# Mutational analysis of a minibinder against a *Streptomyces* STAS domain-containing protein

The target was a STAS domain-containing protein from *Streptomyces*, or possibly one domain of it: MAAFPFAPHVLPLPAETPHTVCLALVGDLDHEVGDEVLRQVLHALRGGEDVRDLRLDCQDLGAVDSAGLAVLLQIHRHTSADGTGFHLDHVGPRLERLLRITGTYEYLTTPQQAAPSAGPTGAAGAAEEDSGTLDSGA

The starting binder had 68 residues: SNRRRRRSSFLSDEELLRIIEREIRSFEYLKKVVEELIEEGDDEQLRVILRNIERRLERLYRLKEELS

This is the structural model for those sequences.
Amino acid sequence: MAAFPFAPHVLPLPAETPHTVCLALVGDLDHEVGDEVLRQVLHALRGGEDVRDLRLDCQDLGAVDSAGLAVLLQIHRHTSADGTGFHLDHVGPRLERLLRITGTYEYLTTPQQAAPSAGPTGAAGAAEEDSGTLDSGA
Amino acid sequence: SNRRRRRSSFLSDEELLRIIEREIRSFEYLKKVVEELIEEGDDEQLRVILRNIERRLERLYRLKEELS
């Protein structure tokens, strides 16, 4: 148990696959707790042996503001630098909306495609950006 | 005309302004983090994210000005 005066924001979960660190994010994620959450997640990654995947379970995650999203981006950068897979599980509708408004949804949810060397067939969908303009409306 | 529902019984203009100011601070922090990430390794997806954040901040700044 951490020495903090209230409930932990990051809780270990049983991993169902080897080489995977599973952590629950619990409660609100904002600027007040963001640095601590980042520190706890990175500590858990360093404490694991041969970690290949990080799964962040968002089922009990409360409100996330843009400062909390910054924490997720920082975690994602760290895992990308180490070649560790990054996964957000049970993303609720409020977090999903924030990810889409900011344009971070694909950045945070697209797996690194290093594993499938589907060959150099490169059947290029040479589709240019049809709508060069964003449809984000805003 | 000021026929808009002010929700005076639920949110005052001062409370709404505090909410907007908190959102601005949060997006300014996010912008700083994204800028630092771009400096560490430029990425087209990160630049798109930065642009979206800037557009959101522009809207928040305008809304703050309208309420002040």

All structures and binding outcomes described here were predicted by computation, and none was measured.

## Arginine 7 to leucine and serine 26 to asparagine

With Leu7 and Asn26 introduced, the binder's predicted affinity fell, and the starting design remained the baseline. Asn26 lacked the serine's hydrogen bond to target Asp65, and binder Leu37 lost its backbone hydrogen bond to target Arg77. Position 7 made no lasting contact in either design.

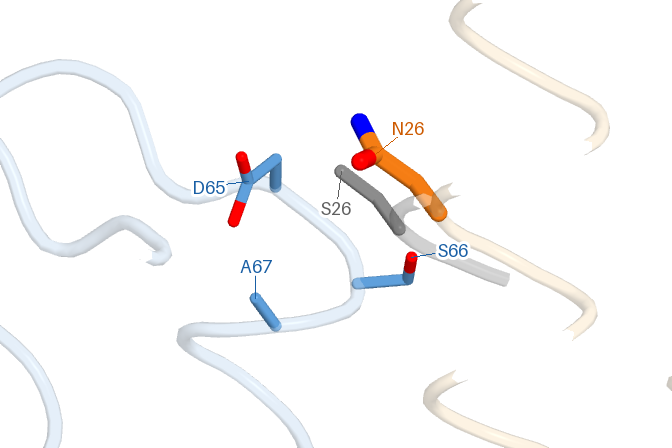
Serine 26 to asparagine, with the old side chain gray, the new one orange, and target Asp65, Ser66 and Ala67 blue. These views use one predicted model apiece and draw its polar contacts as dashes; the text follows the consensus of the predictions, so the two can differ.

## Serine 26 to asparagine, leucine 37 to methionine and arginine 47 to glutamate

For the binder carrying Asn26, Met37 and Glu47, modelled association was favored over the baseline, and all three were kept. This time Asn26 hydrogen-bonded to target Asp65, suggesting that its fit depended on context. The flexible Met37 reached target Tyr107, while position 47 stayed outside the interface. Binder Tyr29 gained a hydrogen bond to target Gln74, and binder Glu36 a salt bridge to target Arg77.

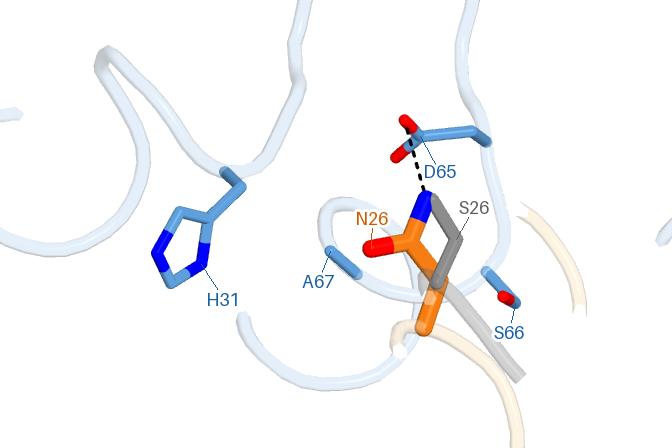
Serine 26 to asparagine beside target His31, Asp65, Ser66 and Ala67.

## Leucine 30 to isoleucine and glutamate 40 to methionine

Together, Ile30 and Met40 were predicted to be strongly detrimental to binding. The β-branched isoleucine lost contact with target Ala70, and uncharged Met40 could not maintain the salt bridge to target Arg77. Either loss may have contributed.

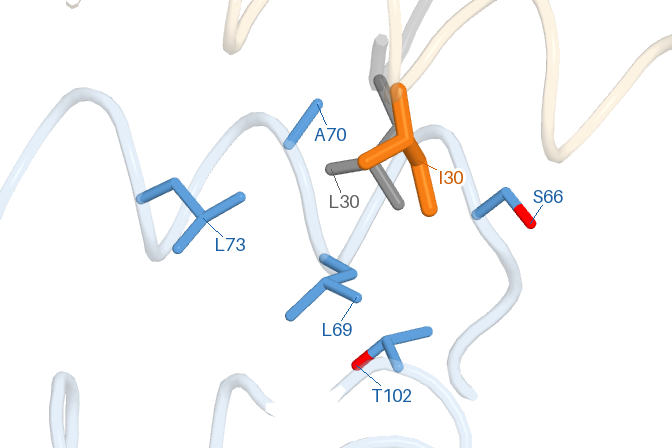
Leucine 30 to isoleucine among target Ser66, Leu69 and Ala70.

## Glutamate 23 to asparagine, aspartate 43 to asparagine and asparagine 52 to leucine

Compared with the baseline, this variant's predicted binding was judged far worse, and it could not be placed reliably on the target. Binder Glu23 and Asp43 had only grazed the surface, so a plausible cause was leucine's inability to replace the hydrogen bond from Asn52 to the backbone of target Thr102.

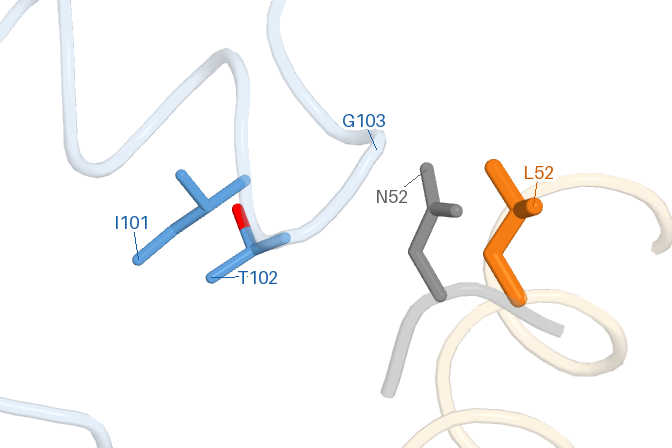
Asparagine 52 to leucine with target Ile101, Thr102 and Gly103.

## Asparagine 26 to aspartate and methionine 37 to phenylalanine

With Asp26 and Phe37 introduced, computed affinity fell sharply. Asp26 put a negative charge beside target Asp65, probably turning a hydrogen bond into repulsion. The rigid Phe37 still met target Leu73 and Arg77 but no longer reached Tyr107.

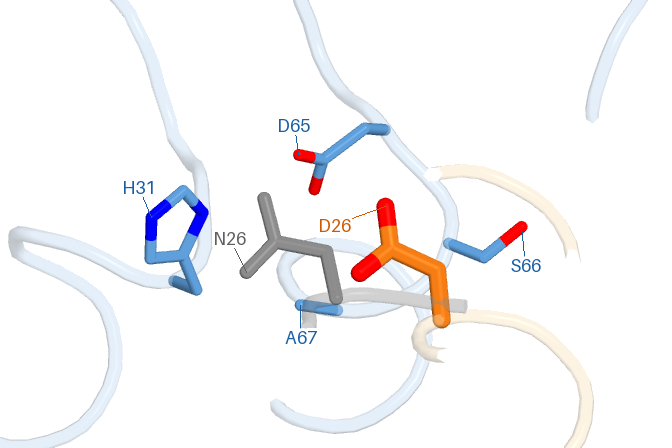
Asparagine 26 to aspartate beside target Asp65 and Ser66.

## Valine 34 to isoleucine and glutamine 45 to phenylalanine

For the binder carrying Ile34 and Phe45, predicted association was strongly disfavored. Local contacts did not explain this, since position 34 still grazed target Leu73 and position 45 still lay against target Tyr107. Farther away, hydrogen bonds to target Asp65 and Ser66 disappeared, perhaps through a shift in pose.

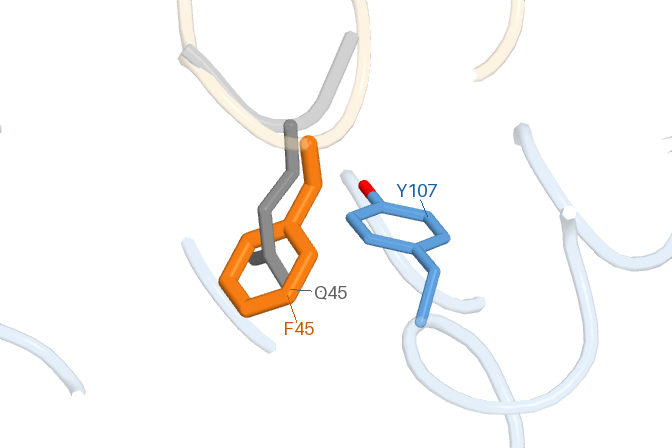
Glutamine 45 to phenylalanine beside target Tyr107, with the old binder superposed on the new pose.

## Tyrosine 29 to histidine, methionine 37 to aspartate and glutamine 45 to lysine

These three mutations were predicted to harm binding greatly. The smaller His29 lost the hydrogen bond to target Gln74 and most of the tyrosine's packing. Asp37 traded hydrophobic contacts for a salt bridge to target Arg77, apparently at the expense of the one from binder Glu40. Lys45 retained contact with target Tyr107.

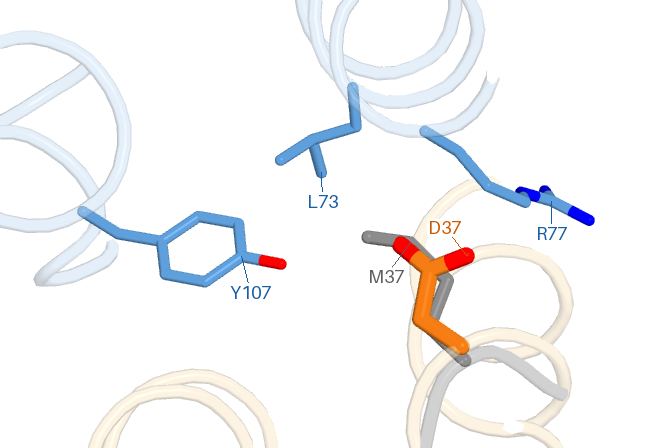
Methionine 37 to aspartate among target Leu73, Arg77 and Tyr107, with the old binder superposed on the new pose.

## Arginine 22 to glutamine and phenylalanine 27 to tyrosine

The variant with Gln22 and Tyr27 was judged better in predicted binding and became the baseline. Gln22 rested against target His31, which the arginine had not engaged. Tyr27 still touched target Ser66 but made fewer contacts than phenylalanine had, so the His31 contact offered a possible, though unisolated, explanation.

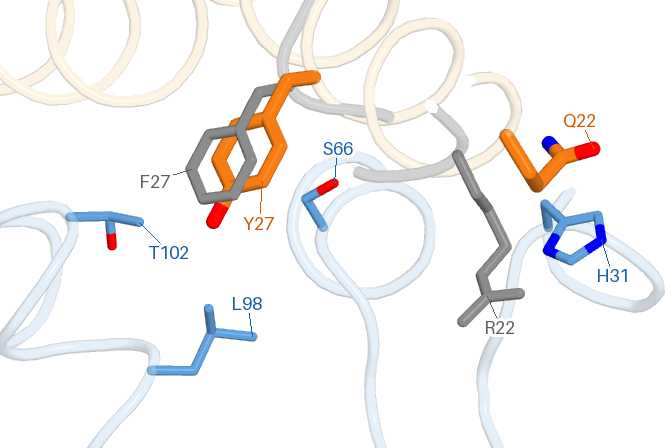
Arginine 22 to glutamine and phenylalanine 27 to tyrosine with target His31, Ser66, Leu98 and Thr102.

## Glutamine 22 to serine, tyrosine 27 to phenylalanine and glutamate 40 to glutamine

With Ser22, Phe27 and Gln40 in place, predicted affinity dropped steeply. The short serine lost target His31, and Phe27 packed against target Thr102 instead of Ser66. Neutral Gln40 offered target Arg77 only a hydrogen bond, and binder Glu36 also lost its salt bridge, probably leaving that positive charge poorly compensated.

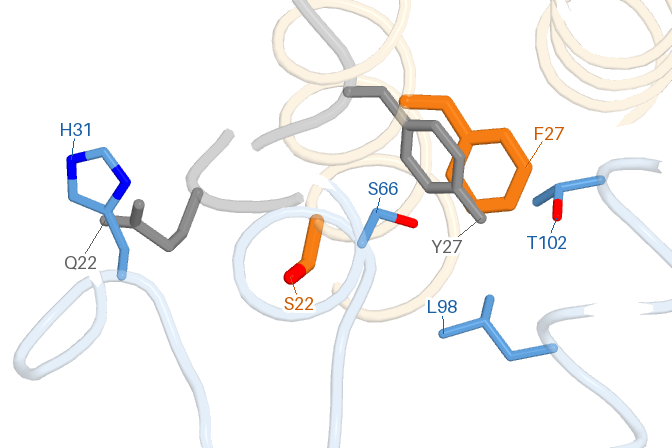
Glutamine 22 to serine and tyrosine 27 to phenylalanine with target His31, Ser66 and Thr102.

## Asparagine 26 to aspartate and methionine 37 to leucine

With Asp26 and Leu37, modelled association was heavily disfavored relative to the baseline. Aspartate, lacking the amide donor, again lost the hydrogen bond to target Asp65, while Leu37 kept target Leu73 but gave up Arg77 and Tyr107. The recurrence suggested that an acid suited position 26 poorly, although position 37 changed both times.

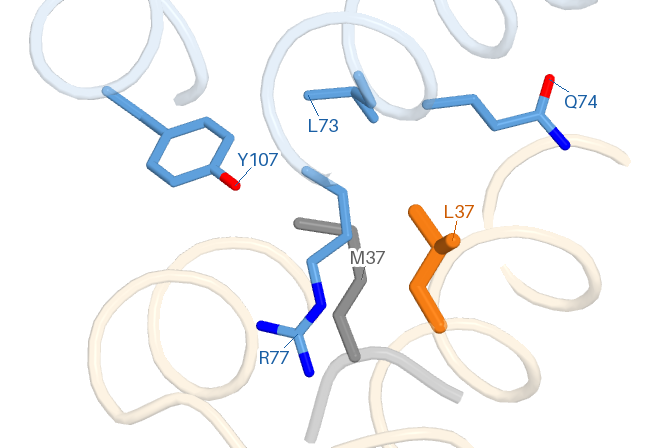
Methionine 37 to leucine among target Leu73, Gln74, Arg77 and Tyr107.

## Leucine 30 to arginine and methionine 37 to phenylalanine

Applied together, Arg30 and Phe37 were predicted to be severely detrimental, and no dependable binding pose emerged. Leu30 had covered target Leu69 and Ala70, a nonpolar patch unlikely to accommodate a long, charged side chain. Phe37 may have added to the loss.

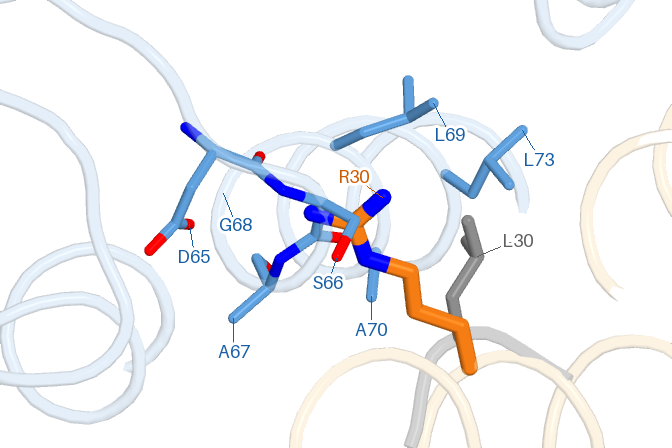
Leucine 30 to arginine near target Leu69, Ala70 and Leu73, with the variant superposed on the earlier pose.

## Aspartate 42 to glycine and arginine 56 to glutamate

Computed binding of the variant with Gly42 and Glu56 was judged better, and both mutations were carried forward. The contacts did not explain the gain: loop position 42 remained off the interface, and position 56 lay against target Ile101 with either charge.

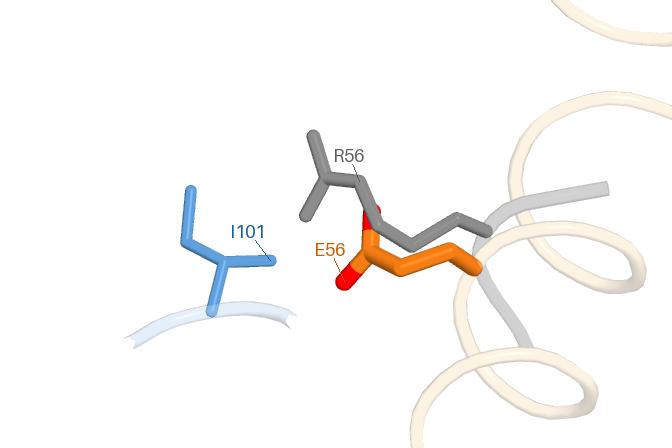
Arginine 56 to glutamate beside target Ile101.

## Tyrosine 29 to valine, aspartate 43 to serine and glutamate 56 to glutamine

With Val29, Ser43 and Gln56 introduced, predicted affinity held roughly steady, and the baseline was retained. Val29 lost the hydrogen bond to target Gln74 and only brushed Ala70, suggesting that the tyrosine was dispensable in this combination. Gln56 kept contact with target Ile101, and position 43 made no lasting contact.

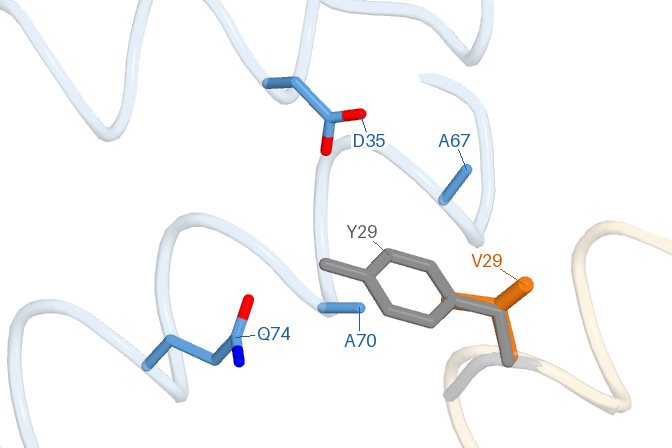
Tyrosine 29 to valine near target Ala67, Ala70 and Gln74.

## Glutamate 36 to lysine and asparagine 52 to glutamate

For the binder carrying Lys36 and Glu52, predicted association was disfavored. Charge reversal at position 36 removed a salt bridge to target Arg77. Glu52 still touched target Thr102 but lost the hydrogen bond to its backbone, presumably because a carboxylate cannot donate one.

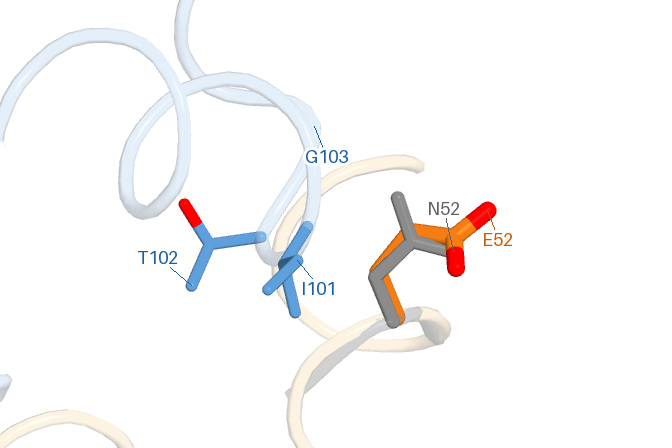
Asparagine 52 to glutamate beside target Ile101, Thr102 and Gly103.

## Valine 33 to serine, aspartate 43 to threonine and asparagine 52 to serine

This combination was predicted to be highly detrimental to binding. Ser33 exchanged packing against target Gln74 for a hydrogen bond, while Ser52 was apparently too short to bond to the backbone of target Thr102. Binder Glu36 also lost its salt bridge, and Thr43 stayed outside the interface.

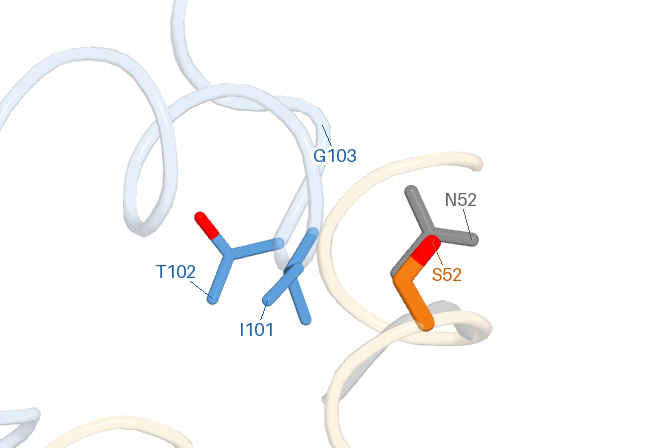
Asparagine 52 to serine beside target Ile101, Thr102 and Gly103.

## Isoleucine 49 to asparagine and arginine 55 to isoleucine

The variant with Asn49 and Ile55 was judged far worse in modelled binding. Polar Asn49 bonded to the backbone of target Thr104, but this seemingly did not repay the lost packing against target Gly103 and Tyr107. Binder Asn52 lost its hydrogen bond, and position 55 its marginal contact with target Ile101.

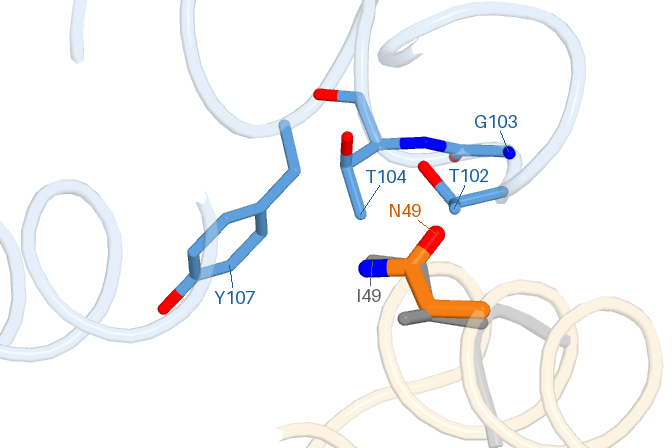
Isoleucine 49 to asparagine among target Gly103, Thr104 and Tyr107.

## The resulting design and the target's preferences

The best design had this sequence: SNRRRRRSSFLSDEELLRIIEQEIRNYEYLKKVVEEMIEEGGDEQLEVILRNIERELERLYRLKEELS

It combined the mutations of three steps, carrying Gln22, Asn26, Tyr27, Met37, Gly42, Glu47 and Glu56. Its predicted binding was far better than that of the starting design, and its interface was modelled with confidence.

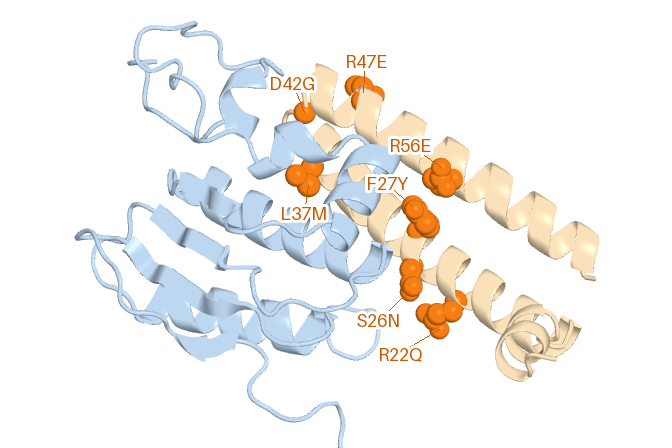
The final complex, with the target pale blue, the binder pale orange and side chains differing from the start as orange spheres.

Because every step combined mutations, preferences at single positions remain inferences. On the binder's second helix, the predictions favored a neutral hydrogen-bond donor, Asn26, facing target Asp65, with Gln22 and Tyr27 against target His31 and Ser66. They favored nonpolar side chains at positions 30, 33 and 37 along the target helix, with methionine extending to target Tyr107, and acids at 36 and 40 around target Arg77. On the third helix, they favored hydrophobic Ile49, alongside Gln45 and the unvaried Leu46, against target Tyr107, and the Asn52 amide at the backbone of target Thr102. Position 56 appeared tolerant. The predictions argued against an acid at 26, charge at 30 or 37, polar replacements at 33 or 49, removal of either acid facing target Arg77, and replacement of binder Asn52.